Q: The target is ArsD, the arsenical resistance operon trans-acting repressor of Desulfocurvibacter africanus: MPNVIIDLYIPHASCPCSPARNDPKADRFNTLLLDLKEQRPGLAYRVFALNTHFAMFKTNLQVAAVLRDEGHDALPLIFVEGELRFKGSYPVREELEAVLNERENTGRLGA

The starting nanobody is: QVQLQESGGGLVQPGGSLRLSCAASGTGSSLFSAGWYRQAPGKERELVASIGIFGRIKYAESVEGRFTISRDNVKNTLYLQMNSLKPEDTAMYYCRDELYGSWGQGTQVTVSS

Computed backbone of the complex, before any changes:
Amino acid sequence: MPNVIIDLYIPHASCPCSPARNDPKADRFNTLLLDLKEQRPGLAYRVFALNTHFAMFKTNLQVAAVLRDEGHDALPLIFVEGELRFKGSYPVREELEAVLNERENTGRLGA
Amino acid sequence: QVQLQESGGGLVQPGGSLRLSCAASGTGSSLFSAGWYRQAPGKERELVASIGIFGRIKYAESVEGRFTISRDNVKNTLYLQMNSLKPEDTAMYYCRDELYGSWGQGTQVTVSS
Repeated sequence: MPNVIIDLYIPHASCPCSPARNDPKADRFNTLLLDLKEQRPGLAYRVFALNTHFAMFKTNLQVAAVLRDEGHDALPLIFVEGELRFKGSYPVREELEAVLNERENTGRLGA
Repeated sequence: QVQLQESGGGLVQPGGSLRLSCAASGTGSSLFSAGWYRQAPGKERELVASIGIFGRIKYAESVEGRFTISRDNVKNTLYLQMNSLKPEDTAMYYCRDELYGSWGQGTQVTVSS
């Protein structure tokens, strides 16, 4: 039962059928996501790639508007509980943790 | 709800091959970071193979060179091709969506004469 869902709209999910050149920044981000999920059991992620999930990019009106206005260079788009929090680059751990801590504090105050 | 359904297990002879499949369905289901795990009786569940969002693949040392993980992002399906099977590979095999955190029910693989 997830308490916080992060939606990631990324430009491309790599095909695992070929030995891809690993981007060290991308590998670190994947590791960060898994580390955070291990530390925060209520955390879950949904990932949408432009090359396989194009319809989702059209259906989400915020995503469609950002891409129309700024082009594909605006990716990745990262939403925390439906609110766009990061655009154009993958956040580092401290940035993502700050947003998660903010949501956790807001939820406690609202309880 | 993310649901995972494994299939393809069975009884095979040593040296044989099997191909496991894991179909993901439901809201938010995506196998962009996913893996196969196994658990033999009396042992802890262990990672067999995984694929990350950006295509990085990892294998347990005991299966490297014999097993191949792959995925089809369009069909939302994860695969494990298992070749040169050994009795030590006998276990219940589980699929996991690492990002959403869901597990399948498992499929039994038995390698025996």

A: Every structure and outcome here is a computed prediction, with no experimental check.

Q: Numbering each chain sequentially, is predicted binding better after the nanobody mutations Gly52→Lys + Leu99→Phe, or not?

A: Not. It's predicted to be far worse, so the starting design remains the template, the best so far and the basis for new mutations. Gly52 only grazes target Asn30, while Leu99 packs against target Leu33 and Tyr45 and shares a backbone hydrogen bond with Tyr45. The variant has no reliable pose; either larger side chain may crowd its site.

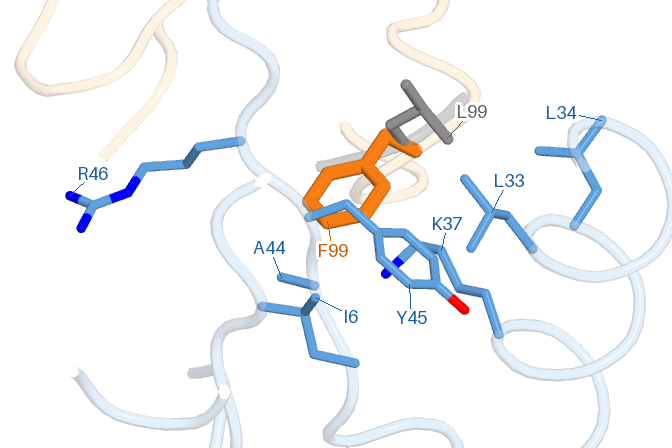
Leu99→Phe is overlaid on the template's pose near target Leu33 and Tyr45, with the old side chain gray, the new orange and the target blue. These views use one predicted model apiece and draw its polar contacts as dashes; the text goes by what most predictions agree on, which may be fewer bonds.

Q: Categorise Ile53→Thr + Arg56→Phe as modelled: affinity-enhancing, affinity-reducing or affinity-neutral.

A: Strongly affinity-reducing in the prediction. Ile53 rests on target Asn30 and hydrogen-bonds to it through its backbone, and Arg56 forms a salt bridge with target Asp27. The variant cannot be placed confidently. Threonine offers less nonpolar surface and phenylalanine has no charge, so either could contribute.

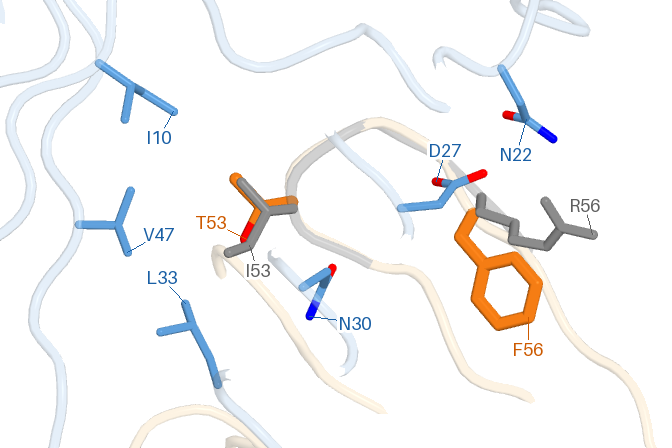
Ile53→Thr + Arg56→Phe is overlaid on the template's pose near target Asp27 and Asn30.

Q: Indicate whether Ser30→Asn + Phe54→Gly raises, lowers or preserves predicted binding.

A: It raises predicted binding greatly, and this becomes the template. The binder's new Asn30 hydrogen-bonds to the backbone of target Val47, which serine only brushed. Position 54 trades packing on target Ala26 and Tyr90, and a bond to Ser14, for backbone hydrogen bonds with target Asp23 and Asp27.

The backbones of binder Ile53, Gly55 and Arg56 now bond to Asp27 too, although the salt bridge is lost. Glycine's flexibility probably lets this CDR2 loop wrap around the carboxylate, but the two mutations share the credit.

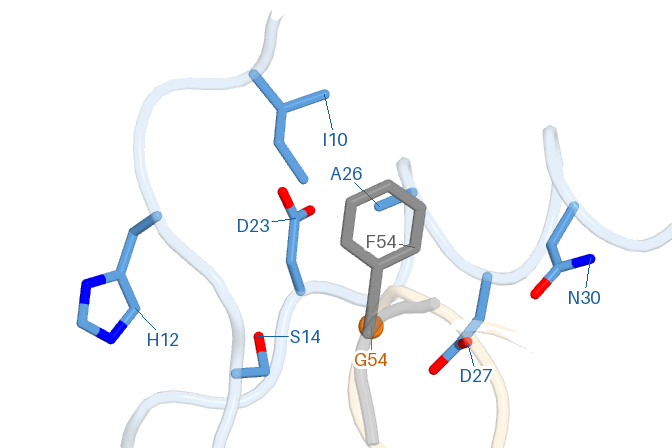
Phe54→Gly is shown with target Ser14, Asp23, Ala26 and Asp27.

Q: Is binding expected to be better after Asn30→Phe + Glu98→Met?

A: No, it's expected to be worse, and the template stays. Phe30 packs against target Ala13, Thr52 and His53 but gives up the hydrogen bond to Val47. Position 98 swaps packing on target Leu34 for a backbone bond to target Asn30. Binder Ile53 gains some contacts, while Gly55 and Arg56 lose some with target Asp27. The gains apparently fail to cover the losses.

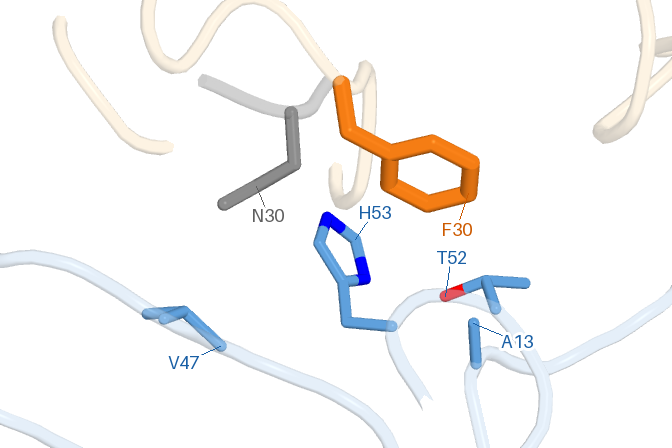
Asn30→Phe is shown with target Ala13, Val47, Thr52 and His53.

Q: Which affinity category does the prediction give Ser33→Asn + Tyr100→Thr?

A: It's predicted to be sharply affinity-reducing, with no dependable pose. Ser33 hydrogen-bonds to target Asn30, and Tyr100 lies against target Ala44 and Arg46 while its backbone bonds to Lys37. Asparagine may be too long for the first role, or threonine too small to replace the ring.

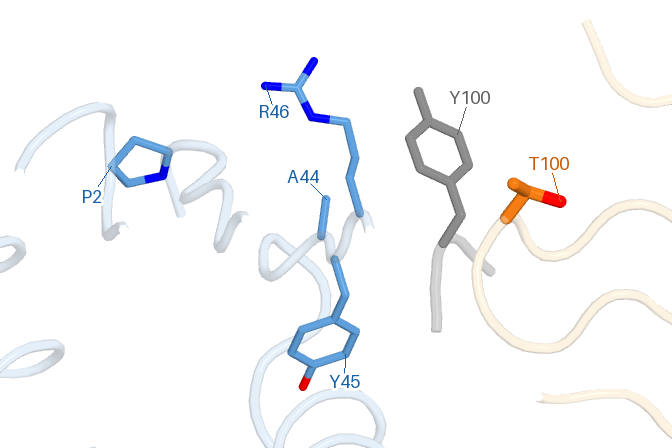
Tyr100→Thr is shown with target Ala44, Tyr45 and Arg46.

Q: Does Leu99→Tyr + Tyr100→Val raise, lower or preserve modelled binding?

A: It lowers modelled binding greatly. In the template, Leu99 sits among target Leu33, Leu34 and Tyr45, where a helix meets a strand. No convincing complex emerges for the variant. Tyrosine may be too large and polar for that hydrophobic patch, and valine may not reach target Ala44 and Arg46.

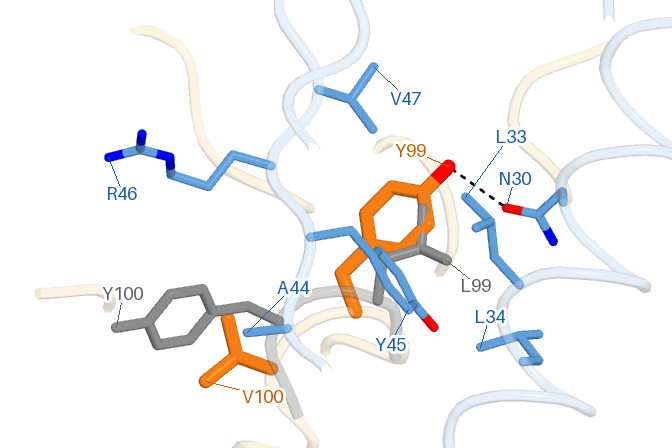
Leu99→Tyr + Tyr100→Val is shown with target Leu33, Leu34, Tyr45 and Arg46.

Q: Is predicted binding better after Ser33→Glu + Gly54→Phe, or not?

A: Not. It's predicted to be much worse, and the pose is uncertain. Glutamate replaces the small hydrogen-bond partner of target Asn30 with a long, charged one. Restoring phenylalanine may also undo the loop's fit around target Asp23 and Asp27.

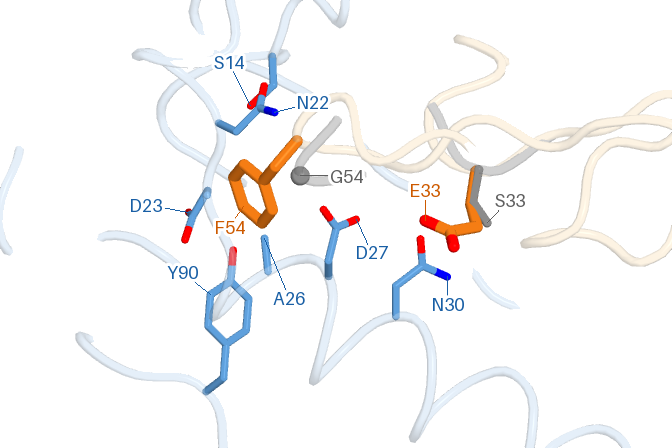
Ser33→Glu + Gly54→Phe is overlaid on the template's pose near target Asp23, Asp27 and Asn30.

Q: Categorise the expected effect of Gly52→Asn + Leu99→Asp on affinity.

A: Heavily affinity-reducing, by prediction, with no trustworthy placement. Aspartate would bring a charge against target Leu33, Leu34 and Tyr45, where shedding its water is probably costly. Asparagine also adds bulk where Gly52 skims target Asp27 and Asn30.

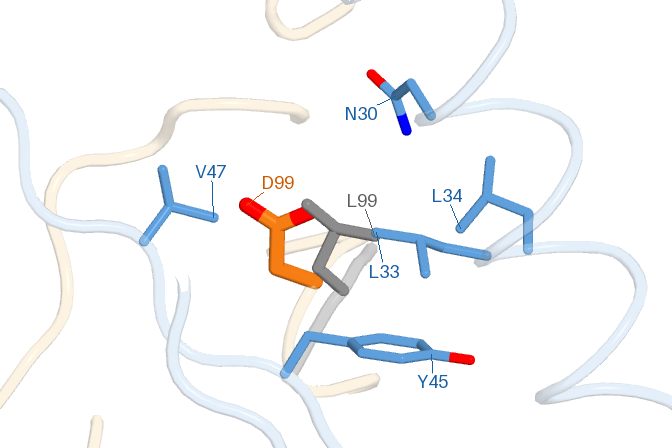
Leu99→Asp is overlaid on the template's pose near target Leu33, Leu34 and Tyr45.

Q: Indicate whether Ile51→Tyr + Gly54→Met raises, lowers or preserves computed binding.

A: It lowers computed binding by a wide margin, leaving no clear pose. Ile51 packs against target Pro16, where tyrosine may not fit. Methionine may restrict the backbone shape through which Gly54 reaches target Asp23 and Asp27.

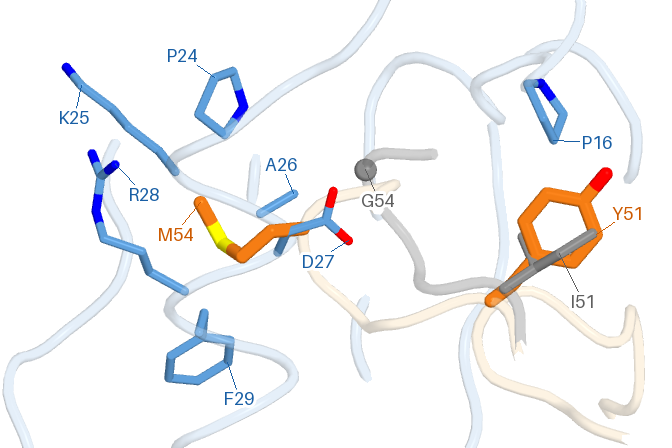
Ile51→Tyr + Gly54→Met is overlaid on the template's pose near target Pro16, Ala26 and Asp27.

Q: Is modelled binding better after Gly28→Ile + Gly54→Ala?

A: No, it's modelled as far worse, without a reliable complex. Even a methyl group at 54 might disturb the turn beside target Asp27. However, Gly28 lies close to target Arg46, Val47 and Phe48, and a branched isoleucine there could also be responsible.

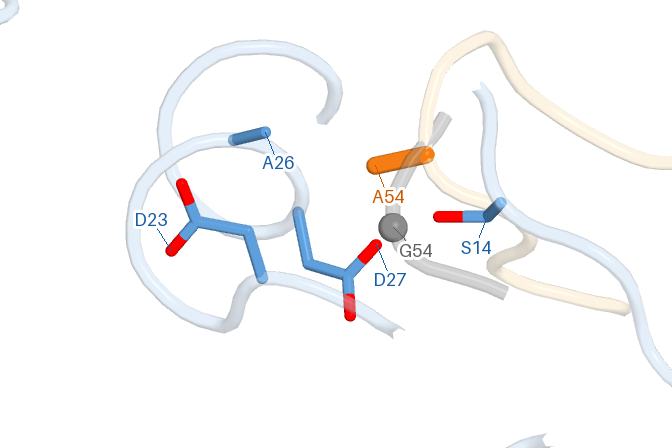
Gly54→Ala is shown with target Ser14, Asp23, Ala26 and Asp27.

Q: Is Phe32→Trp + Gly54→Gln predicted to be affinity-enhancing, reducing or neutral?

A: Strongly affinity-reducing in the prediction, and the binder's position is unresolved. Phe32 contacts target Ala13, Val47, Ala49 and His53, a space tryptophan may overfill. Glutamine again removes the flexible glycine next to target Asp27.

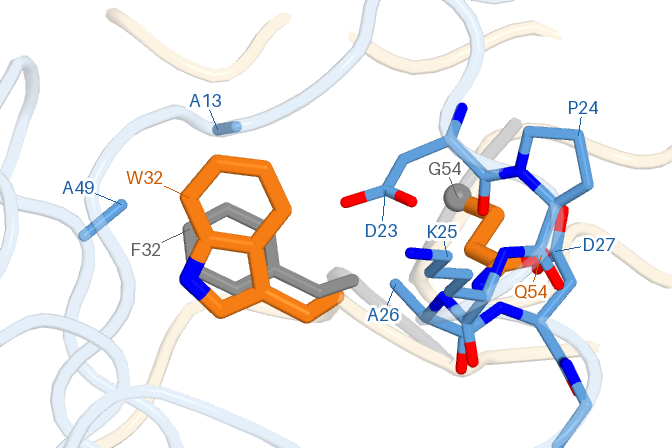
Phe32→Trp + Gly54→Gln is overlaid on the template's pose near target Ala13, Asp23, Asp27 and Ala49.

Q: Does Gly28→Trp + Phe32→Ala raise, lower or preserve expected binding?

A: It raises expected binding, and both mutations join the template. Trp28 packs against target Arg46 and Phe48, which glycine hardly reached; a broad indole suits both arginine's flat end and an aromatic ring. Ala32 keeps only the contact with target Val47. Elsewhere, binder Ile53 gains a backbone bond with target Ser14, and framework Asn73 meets target Thr52. Moving bulk along CDR1 may help the binder settle, though neither mutation is tested alone.

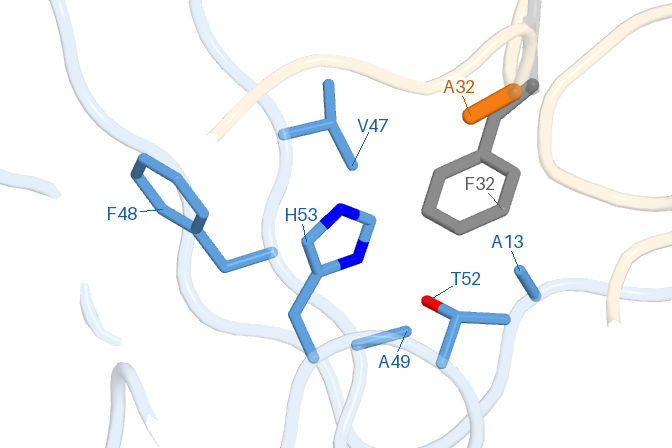
Phe32→Ala is shown with target Ala13, Val47, Ala49 and His53.

Q: Is predicted binding better after Gly54→Tyr + Leu99→Val, or not?

A: Not. The prediction is far worse and gives no credible pose. Gly54's backbone now bonds with target Ser14, Asp23 and Asp27, an arrangement tyrosine could disrupt. Valine is hydrophobic but may be too short to reach target Leu33 and Leu34.

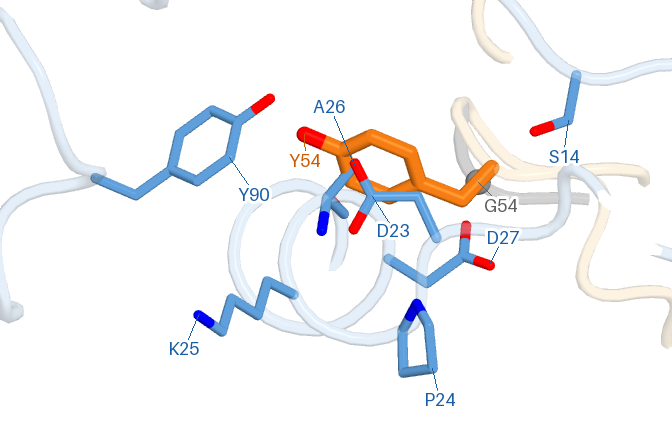
Gly54→Tyr is overlaid on the template's pose near target Ser14, Asp23 and Asp27.

Q: Categorise Gly52→Arg + Glu98→His by computed affinity.

A: Severely affinity-reducing, as computed. Gly52 lightly touches target Asp27 and Asn30, and Glu98 rests on target Leu34. The variant has no dependable structure to inspect. Lysine, asparagine and arginine at 52 all appear in losing pairs, which suggests limited room without proving it.

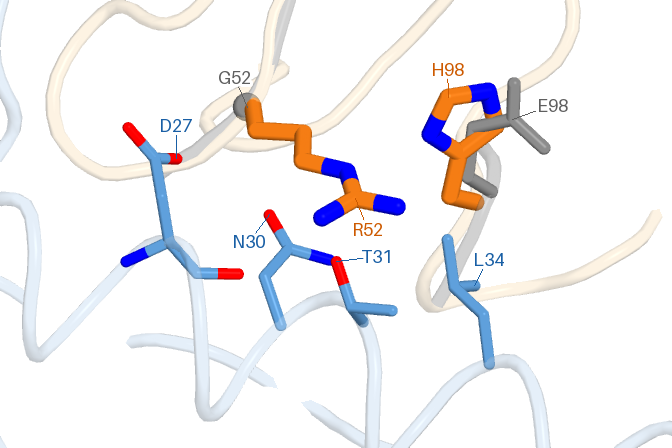
Gly52→Arg + Glu98→His is overlaid on the template's pose near target Asp27, Asn30 and Leu34.

Q: Indicate whether Ser29→Tyr + Leu99→Ile raises, lowers or preserves predicted binding.

A: It lowers predicted binding greatly. Tyr29 keeps the backbone bond to target His53 and adds packing there. Ile99 touches target Tyr45 and Val47, but loses Leu33, Leu34 and the backbone bond with Tyr45. Binder Ile53 also loses target Ser14 and Ala26. Isoleucine branches closer to the backbone than leucine, which may shift how the binder sits.

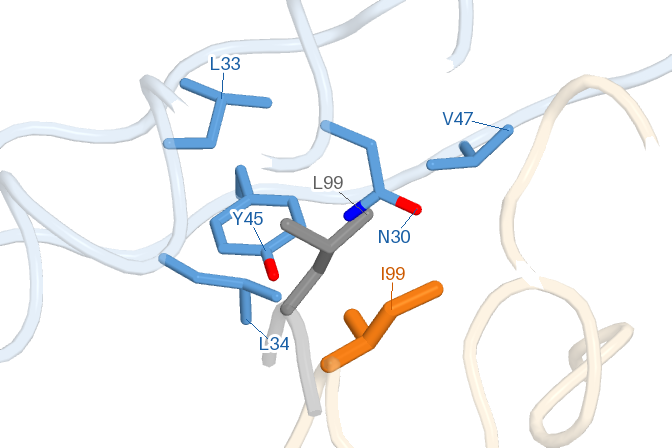
Leu99→Ile is shown with target Leu33, Leu34, Tyr45 and Val47.

Q: Is binding expected to be better after Ser29→Asn + Ala34→Ser?

A: Better, yes, in the prediction, and this becomes the template. Asn29 keeps the backbone bond to target His53, packs against it, hydrogen-bonds to target Thr52 and pairs backbones with Val47. Binder position 34 has no steady target contact before or after. The contacts point to asparagine's compact polar side chain, but an indirect effect of Ser34 remains possible.

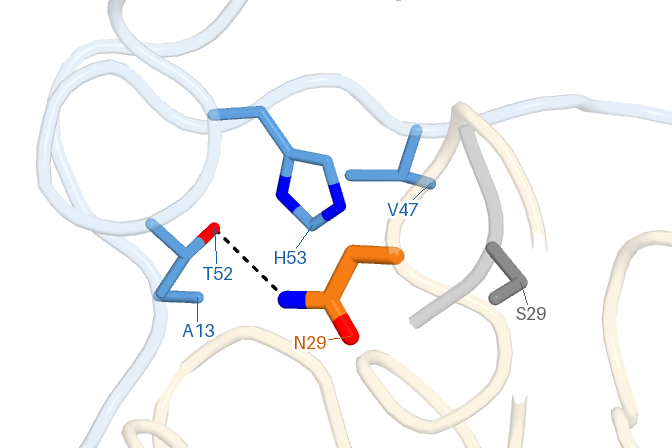
Ser29→Asn is shown near target Val47, Thr52 and His53, with the old binder overlaid on the new pose.

Q: Which predicted affinity category fits Thr27→Leu + Leu99→Ile?

A: Affinity-reducing, by a large predicted margin. Position 27 only skims target His53 and Met56 with either side chain. Ile99 again loses target Leu33, Leu34 and the backbone bond with Tyr45, while binder Asn29 and Ile53 lose their bonds to target Thr52 and Ser14, respectively. The repeated pattern casts suspicion on isoleucine.

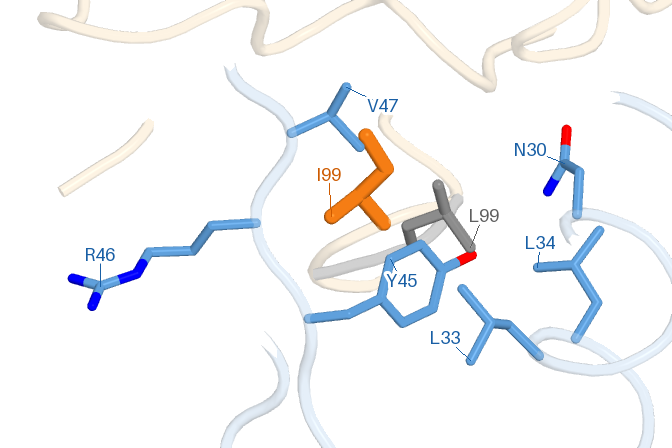
Leu99→Ile is shown with target Leu33, Leu34, Tyr45 and Arg46.

Q: Does Leu99→Trp + Tyr100→Met raise, lower or preserve modelled binding?

A: It lowers modelled binding steeply. Trp99 lies against target Lys37 and Tyr45, without the leucine contacts or the backbone bond, and Met100 has no lasting target contact. Binder Trp28 also loses target Phe48, and Asn29 loses its bonds to target Val47 and Thr52. A poor fit in CDR3 seems to spread to CDR1.

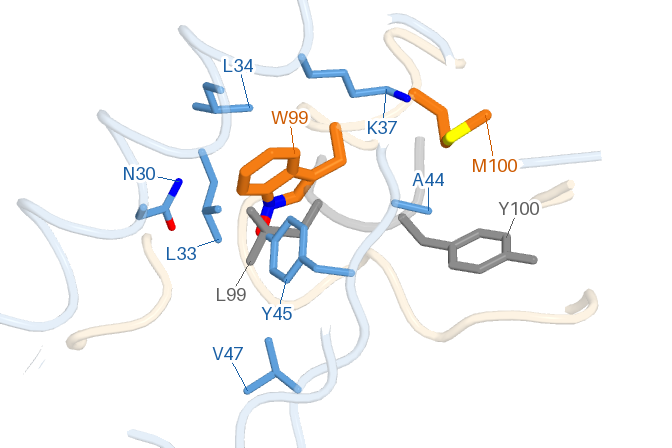
Leu99→Trp + Tyr100→Met is shown with target Leu33, Leu34, Lys37 and Tyr45.

Q: Is predicted binding better after Trp28→Ser + Leu99→Ile, or not?

A: Not. It's predicted to be far worse, with no secure pose. Serine is unlikely to cover target Arg46 and Phe48 as tryptophan does, and isoleucine may fit as poorly as in earlier rounds.

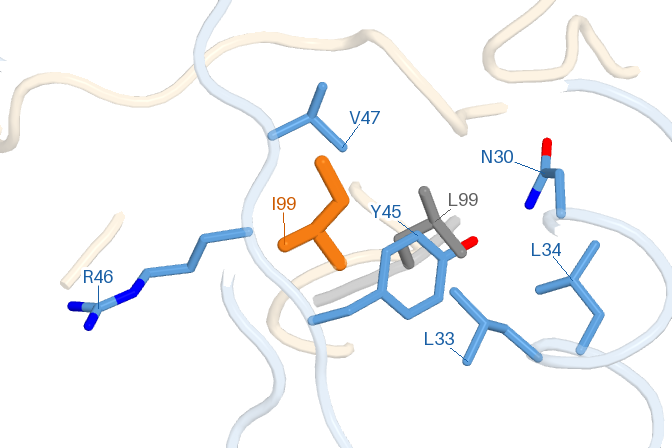
Leu99→Ile is shown with target Asn30, Leu33, Leu34 and Tyr45.

Q: Which design comes out best overall?

A: The one carrying Gly28→Trp + Ser29→Asn + Ser30→Asn + Phe32→Ala + Ala34→Ser + Phe54→Gly. It is predicted to bind far better than the start, with a confidently modelled interface. Its sequence is: QVQLQESGGGLVQPGGSLRLSCAASGTWNNLASSGWYRQAPGKERELVASIGIGGRIKYAESVEGRFTISRDNVKNTLYLQMNSLKPEDTAMYYCRDELYGSWGQGTQVTVSS

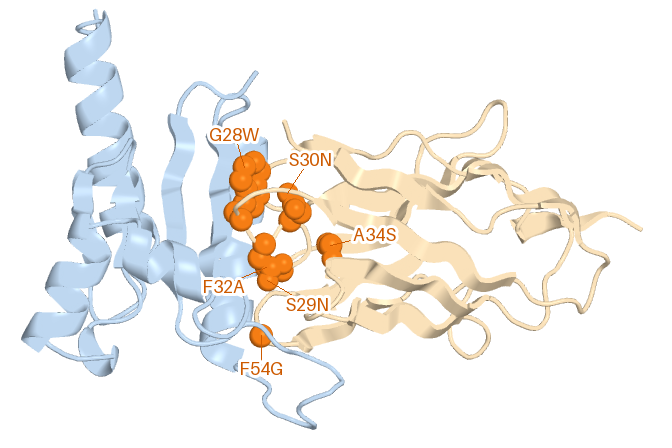
The final complex shows the target in pale blue and the binder in pale orange, with side chains that differ from the start as orange spheres.

Q: What does this target want from a binder?

A: Because mutations come in pairs, single-position preferences are inferences. In CDR3, the predictions favor Leu99 against target Leu33, Leu34 and Tyr45, and an aromatic Tyr100 over target Ala44 and Arg46, with both backbones bonded to Tyr45.

In CDR2, they favor glycine at 52 and 54, with Ile53 against target Ala26 and Asn30 and the backbone from 53 to 56 gathered around target Asp27. In CDR1, they favor a large aromatic at 28 paired with a small residue at 32, asparagines at 29 and 30, and a small polar Ser33 facing target Asn30.

They disfavor adding side chains at 52 or 54, removing the ring at 100, and every tested replacement of Leu99, even one as similar as isoleucine.